Substitutions in an antibody Fv directed at an AsnC-type-like transcription regulator

A surface crowded with carboxylates poses a chemical problem: a binder must compensate for the water it strips from them, while finding enough nonpolar surface to rest on. The site examined here, on the transcription regulator AsnC-type-like protein, was of this kind, with acidic residues spread over a helix, the following loop and nearby strands.

Target sequence: MVHAFIMVKTAAGKSERLLAEIGDLESITDAHIVAGNYDIIAEVDTPEVYDVLQTVSSDLQALDGVTDTKTYIAMG

Starting Fv: VH: QVQLQESGPGLVKPSQTLSLTCSFSGFSYGLLNKYAGWIRQPSGKGLEWLAHITLYGSIYYNPSLKSRLTISKDTSKNQVSLKITSVTAADTAVYFCARQNSPFTGFSSWGQGTLVTVSS VL: DIQMTQSTSSLSASVGDRVTITCRASQSVGKELNWYQQKPGKAVKLLIYWADILKSGVPSRFSGSGSGTDYTLTISSLQQEDFATYFCQQNYDLPYTFGQGTKLEIK

Co-folded model of the target and the binder:
């Protein structure tokens, strides 16, 4: 299993809606609204690294109101 | 797609314990990452949420039934179970297991339901 | 407990009609309101969550709206397969509770 953290930046006023949409994704194990340059942190557990990249490109970045993402794959 | 299948006794006598099992299949993200729970529907009536259990083992019961309910999971078998003690005719219903992806979403996957009749 | 009320128990419409089903909560549920479709002998299907987010794989003719205590499910152009019972449900506070259901009959 691969464990990753994805920081999500949202358009103004969209964080709560996006939190619900992100929480519905099968690969997302947890998500929270956070303070700072990013608005949401999401945790991902998938079988392969490619699945993390597909989660970012196909699922997260496609959501209306997502303006940026940064992905951190856990090494230990 | 995650698939859910209920298994139950069909007929239970009053005062006995009703035992139900929900089996999950269809993927790598089964019980490990999500909430699982039980909802029932008496004939011709509305849906009643009973209980759910999280990946981390936190348990939530409907307060009106809490003293009679026990929910548990077996991650090695991808199963969630519900027991209802001291059953009466009021416990006759179709019982559904269901999966909730996060606390902010609805129940995204449901079993087809299993009828349990409480009768002498 | 938060009571969910669907004022219409049965509704008849024709294919192609626009149909609206309403749901009222006894207190604000903060958009934590979901809509389900139930057909006899079938698994219940989630249509809408968070009041207005369409579940993946659900046809775009379904939409949800509302906030606070008042919510609606709309089918913009009714299809033959939409004959079913529709339930609202809140997940704002425990116990989670459902409306009584609205049975949609197609003429």
């Amino acid at each position: 299993m691969v464990h990753a953290f994805i920081m999500v930046k949202t358009a103004a006023g969209k964080s709560e809606r996006l939190l619900a949409e992100i929480g519905d994704l099968e690969s997302i194990t947890d998500a929270h609204i956070v303070a700072g340059n990013y608005d949401i942190i999401a945790e991902v557990d998938t079988p392969e690294v490619y699945d993390v990249l597909q989660t970012v490109s196909s699922d997260l970045q496609a959501l209306d109101g997502v303006t940026d993402t940064k992905t951190y794959i856990a090494m230990g | 797609q995650v698939q859910l299948q209920e298994s139950g006794p069909g007929l239970v006598k009053p005062s006995q314990t009703l035992s139900l099992t929900c089996s999950f299949s269809g993927f790598s993200y089964g019980l490990l990452n999500k909430y699982a729970g039980w909802i029932r529907q008496p004939s011709g009536k509305g849906l009643e949420w009973l209980a759910h259990i999280t990946l981390y083992g936190s348990i939530y019961y409907n307060p009106s039934l809490k003293s009679r309910l026990t929910i548990s999971k077996d991650t090695s078998k991808n199963q969630v179970s519900l027991k209802i003690t001291s059953v009466t005719a009021a416990d006759t219903a179709v019982y559904f297991c269901a999966r909730q992806n996060s606390p902010f979403t609805g129940f995204s996957s449901w079993g087809q339901g299993t009828l349990v009749t409480v009768s002498s | 407990d938060i009571q969910m009320t669907q004022s219409t128990s049965s509704l008849s419409a024709s294919v192609g009609d626009r149909v609206t089903i309403t749901c009222r909560a006894s207190q604000s549920v903060g958009k934590e309101l979901n809509w389900y479709q139930q057909k006899p002998g079938k698994a219940v299907k989630l249509l809408i969550y968070w009041a207005d987010i369409l579940k993946s794989g659900v046809p775009s003719r379904f939409s949800g709206s509302g906030s606070g205590t008042d919510y609606t499910l709309t089918i913009s152009s009714l299809q033959q397969e939409d004959f079913a019972t529709y339930f609202c449900q809140q997940n704002y506070d425990l116990p989670y509770t459902f409306g009584q259901g609205t049975k949609l009959e197609i003429k």

Each effect rests on how a structure prediction model rated the interface, so structures and outcomes alike were computed, not measured. Binder residues are marked HC (heavy chain) or LC (light chain), and numbering is sequential along each chain. Each mutant was built on and compared with the template, the best design up to that point.

(1) HC F104Y added a hydroxyl to a CDR-H3 ring that lay against L19 and A20 of the target helix. The mutant outperformed the starting design in silico and became the template. Tyrosine touched the same residues, so the contacts did not explain the gain. A polar tip may have suited the edge of this nonpolar patch.

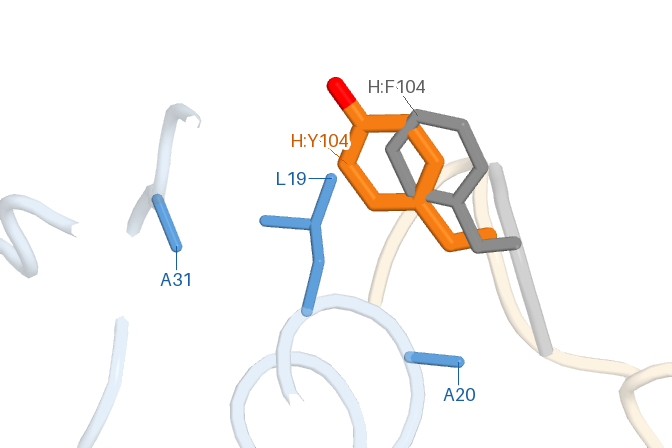
HC F104Y near target L19, A20 and A31, with the old side chain in gray, the new one in orange and target residues in blue. Throughout, dashed lines are the polar contacts of just the one model drawn; the description keeps to bonds found in a majority of the models.

(2) HC K34H replaced a CDR-H1 lysine that hydrogen-bonded to the backbone of target L25, E26 and I28 and leaned on E26. The modelled interface deteriorated sharply, and the lysine was kept. The mutant could not be placed reliably on the target. Histidine, shorter and mostly neutral, probably could not stand in for an ammonium group among the backbone carbonyls just past the helix.

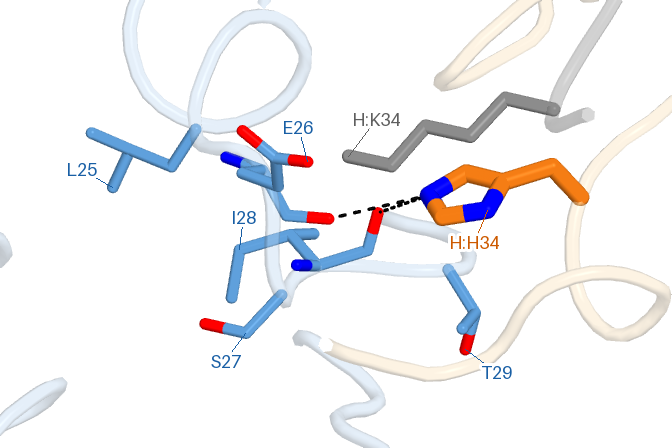
HC K34H beside the target segment from L25 to T29.

(3) HC T105S removed a methyl group from a CDR-H3 residue resting against target D24. The mutant scored about level with the template and was not carried forward. Serine maintained the contact, which suggested that the methyl contributed little.

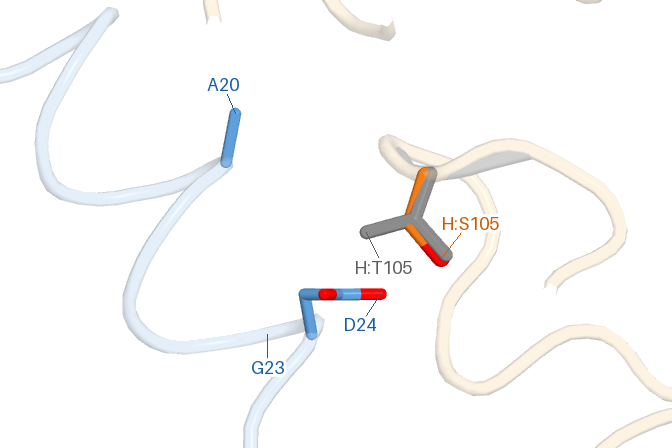
HC T105S with target A20, G23 and D24.

(4) LC V29I enlarged a CDR-L1 residue that had no persistent contact with the target. Predicted binding was essentially unchanged, and the template stood. Isoleucine did not engage the target either, the likely reason that its extra carbon made no difference.

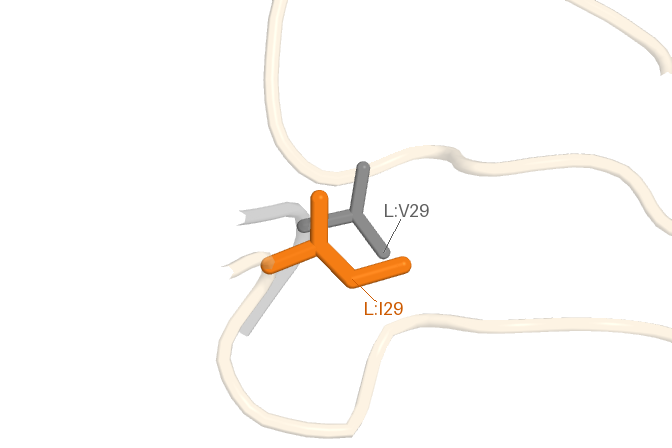
LC V29I, with no target residue near enough to be drawn.

(5) HC K34N+S102T changed both the lysine that bonded to the target backbone and a CDR-H3 serine lying against target G23. By the model, this mutant was far less likely to bind, and neither substitution was retained. No dependable arrangement of the complex emerged. Asparagine lacks the reach and charge of lysine, and threonine may have crowded the helix, but their effects could not be separated.

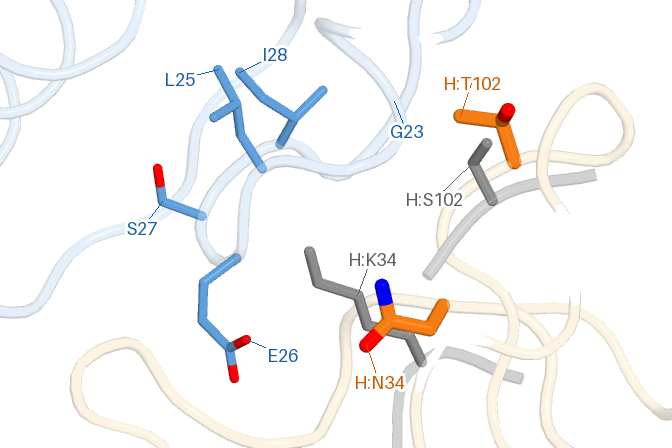
HC K34N+S102T with target G23, L25, E26 and I28.

(6) HC L55H+T105S altered a CDR-H2 leucine that only grazed target T29, along with the threonine next to target D24. The modelled interface improved, and both substitutions entered the template. Histidine hydrogen-bonded to the backbone of target T29, while serine stayed against D24 and now hydrogen-bonded to it. Because HC T105S alone had been neutral, the histidine was the likelier source of the gain, although the two may have cooperated.

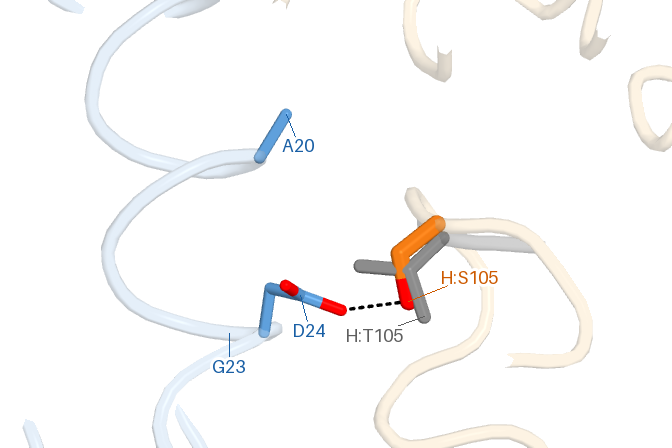
HC T105S, one substitution of the pair, with target A20, G23 and D24.

(7) HC S102I put a branched hydrocarbon in place of the serine facing target G23. The mutant scored far below the template and was set aside. Isoleucine still met G23, and contacts appeared between HC N33 and target T29 and between LC K55 and target D24, so lost contacts were not the explanation. Glycine lets a partner approach the helix closely, and a bulky residue may have strained that fit.

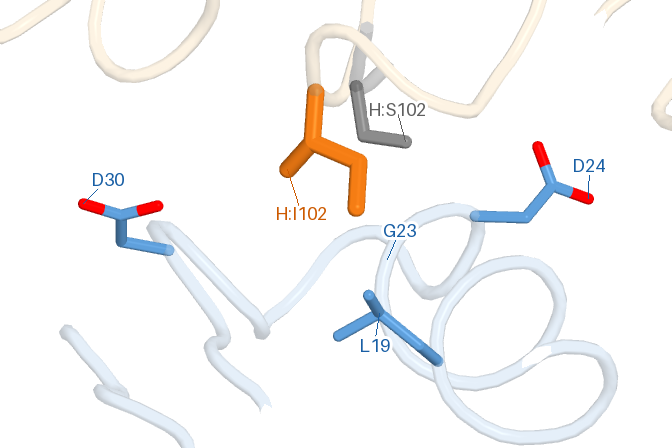
HC S102I among target L19, G23, D24 and D30.

(8) HC K34E reversed the charge of the residue bonded to the backbone of target L25, E26 and I28. The substitution was predicted to weaken binding greatly and was rejected. The model settled on no trustworthy binding geometry. A carboxylate cannot donate hydrogen bonds to carbonyls, and it was probably also repelled by target E26.

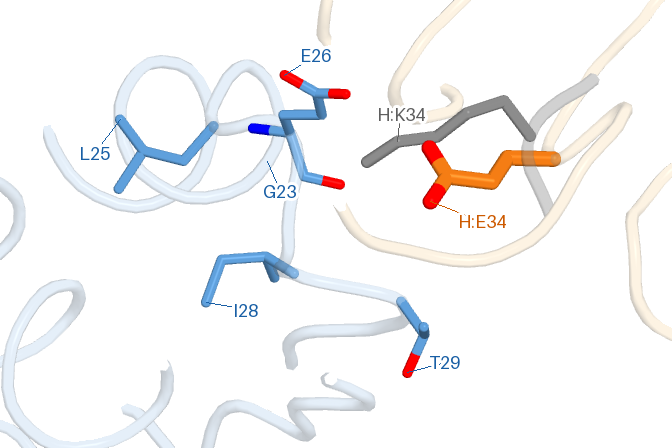
HC K34E with target G23, L25, E26, I28 and T29.

(9) HC H55Q + LC I53K exchanged the histidine bonded to the target T29 backbone and a CDR-L2 isoleucine lying across target R17 and E21. In silico the pair underperformed by a wide margin, leaving the template unchanged. The complex was too uncertain for contacts to be assigned. Altered hydrogen-bond geometry or the loss of compact nonpolar packing could have been responsible, and neither substitution was tested alone.

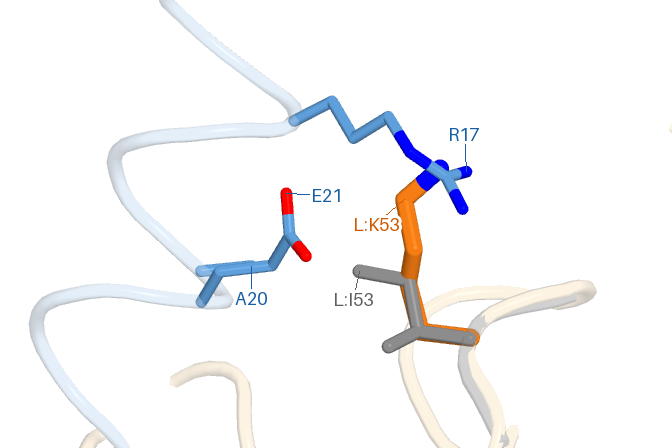
LC I53K, overlaid on the template's pose, with target R17, A20 and E21.

(10) HC K34V+Y104F removed the lysine at the target loop and returned the ring over target L19 and A20 to phenylalanine. Binding became much less likely, by the model, and the mutant was dropped. Its position on the target was unresolved. Phenylalanine had supported a defined interface in the starting design, so suspicion fell mainly on the short, nonpolar valine, though undoing mutant 1 may have added to the loss.

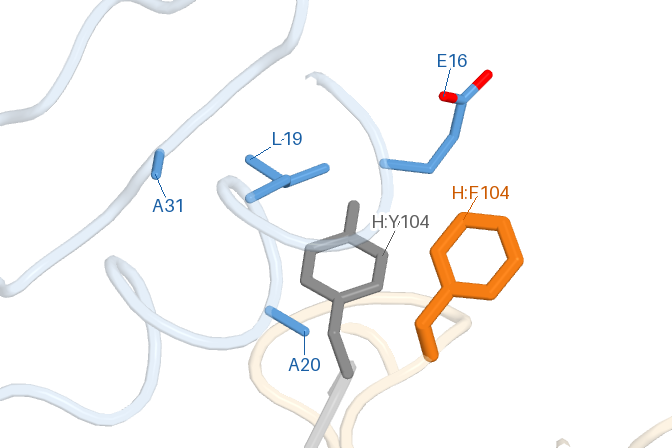
HC Y104F with target E16, L19, A20 and A31.

(11) HC Y56R introduced arginine at a CDR-H2 position where tyrosine hydrogen-bonded to target D30. This substitution was predicted to strengthen binding and was carried forward. Arginine formed salt bridges with target D30 and E43, and the adjacent HC H55 gained a hydrogen bond to D30. A long cationic side chain apparently matched these strand carboxylates better than a neutral hydroxyl did.

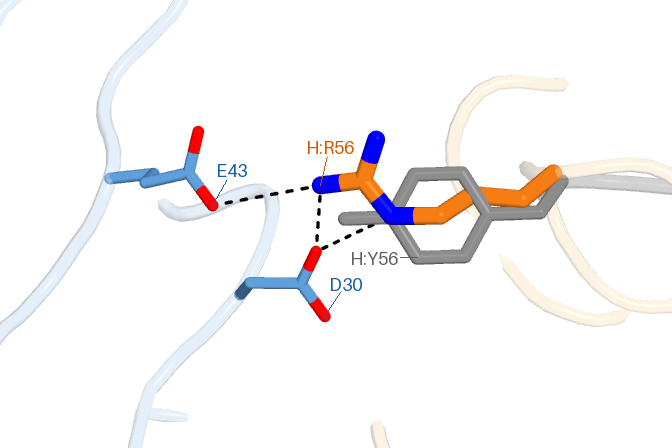
HC Y56R with target D30 and E43.

(12) HC Y29F + LC Y49N changed a CDR-H1 tyrosine resting on target P47 and a framework tyrosine covering target A20 and D24. The modelled interface deteriorated markedly, so both tyrosines stayed. Phenylalanine kept P47 and also reached target D51, whereas asparagine only brushed D24, and LC W50 lost its contact with target R17. Thinner packing along the helix seemed the likelier cause, although it was not isolated.

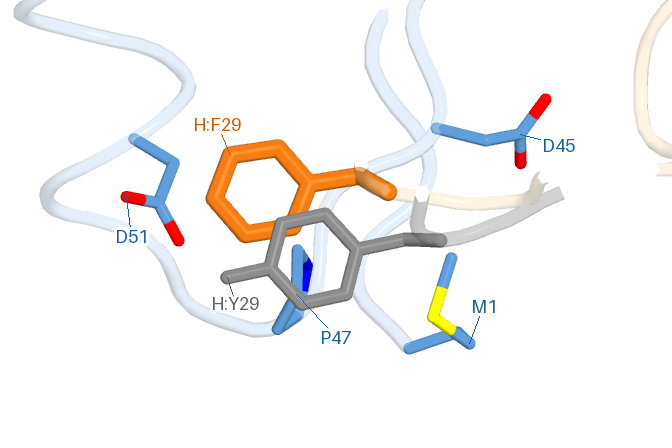
HC Y29F with target M1, D45, P47 and D51.

(13) LC I53F placed an aromatic ring where isoleucine lay against target R17 and E21. The mutant fell far below the template in silico and was discarded. Phenylalanine kept those neighbours and added target A20, but LC W50 no longer touched R17. The larger ring may have disturbed the way CDR-L2 sat on the helix.

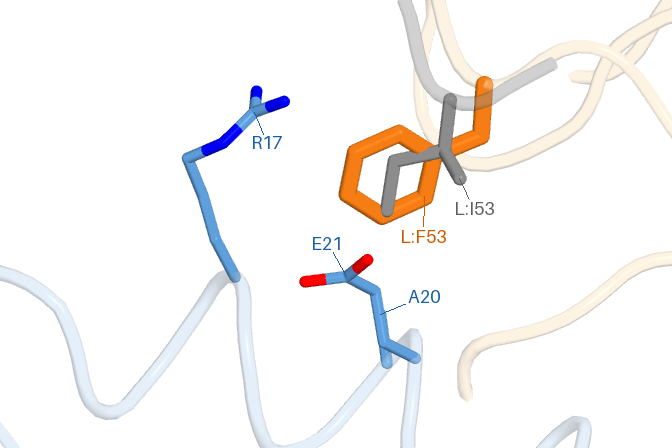
LC I53F with target R17, A20 and E21.

(14) HC K34V+S105Y replaced the lysine, bonded in this template to the backbone of target L25 and I28, and the serine bonded to target D24. A large weakening of binding was predicted, and the template was retained. The model offered no reliable placement. Valine could not supply the lysine's hydrogen bonds, and tyrosine may have been too large beside D24, but the share of each was unknown.

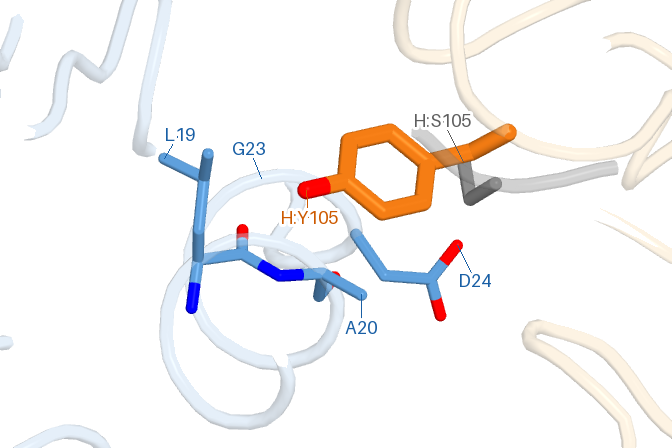
HC S105Y, superimposed on the template's pose, with target L19, A20, G23 and D24.

(15) HC Y104M + LC Y49L put nonaromatic side chains in place of the tyrosines on the target helix, the first touching L19 and A20, the second A20 and D24. The mutant greatly underperformed in silico and was not adopted. Methionine held only target L19, while leucine kept A20 and D24. HC S102 gained a hydrogen bond to the target G23 backbone and LC K55 settled against D24, but HC H55 lost its bond to target D30. Flat rings may have covered the helix better, though neither change could be blamed individually.

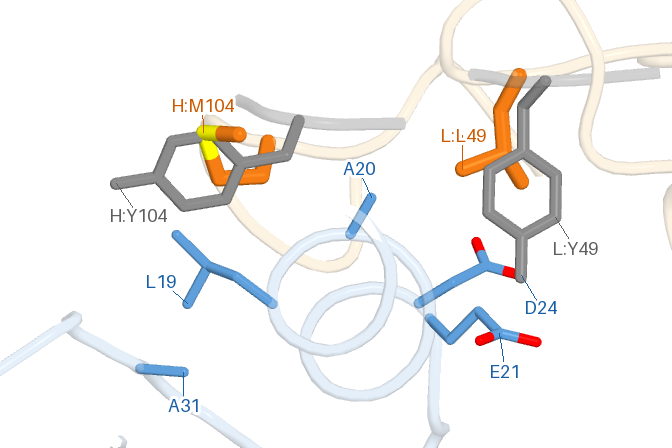
HC Y104M + LC Y49L with target L19, A20, E21, D24 and A31.

The best design overall was mutant 11, which carried HC L55H+Y56R+F104Y+T105S and an unchanged LC. It scored far above the starting design, and its interface was modelled with confidence.

Final Fv: VH: QVQLQESGPGLVKPSQTLSLTCSFSGFSYGLLNKYAGWIRQPSGKGLEWLAHITHRGSIYYNPSLKSRLTISKDTSKNQVSLKITSVTAADTAVYFCARQNSPYSGFSSWGQGTLVTVSS VL: DIQMTQSTSSLSASVGDRVTITCRASQSVGKELNWYQQKPGKAVKLLIYWADILKSGVPSRFSGSGSGTDYTLTISSLQQEDFATYFCQQNYDLPYTFGQGTKLEIK

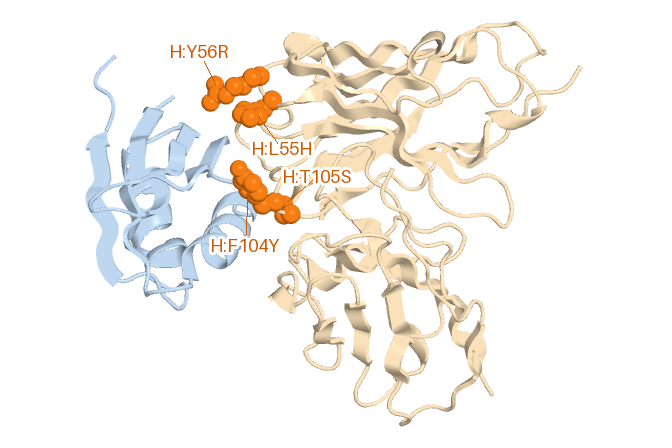
The whole final complex, with the target in pale blue, the binder in pale orange and side chains that differ from the start as orange spheres.

Taken together, the predictions favored cations and hydrogen-bond donors opposite the target's acidic groups and exposed backbone. They preferred lysine at HC 34 for the loop backbone, histidine at HC 55 for target T29 and D30, and arginine at HC 56 for target D30 and E43. HC R99 paired with target E26, HC N101 and LC K55 engaged target D24, and LC D52 paired with target R17, although these positions were never varied. Along the helix, the favored design had tyrosines at HC 104 and LC 49 beside the untested LC W50, isoleucine at LC 53, serine at HC 102 and a small hydroxyl-bearing residue at HC 105. The predictions argued against added bulk at HC 102 or LC 53, against combinations that removed the LC 49 ring, and most consistently against any mutant lacking HC K34.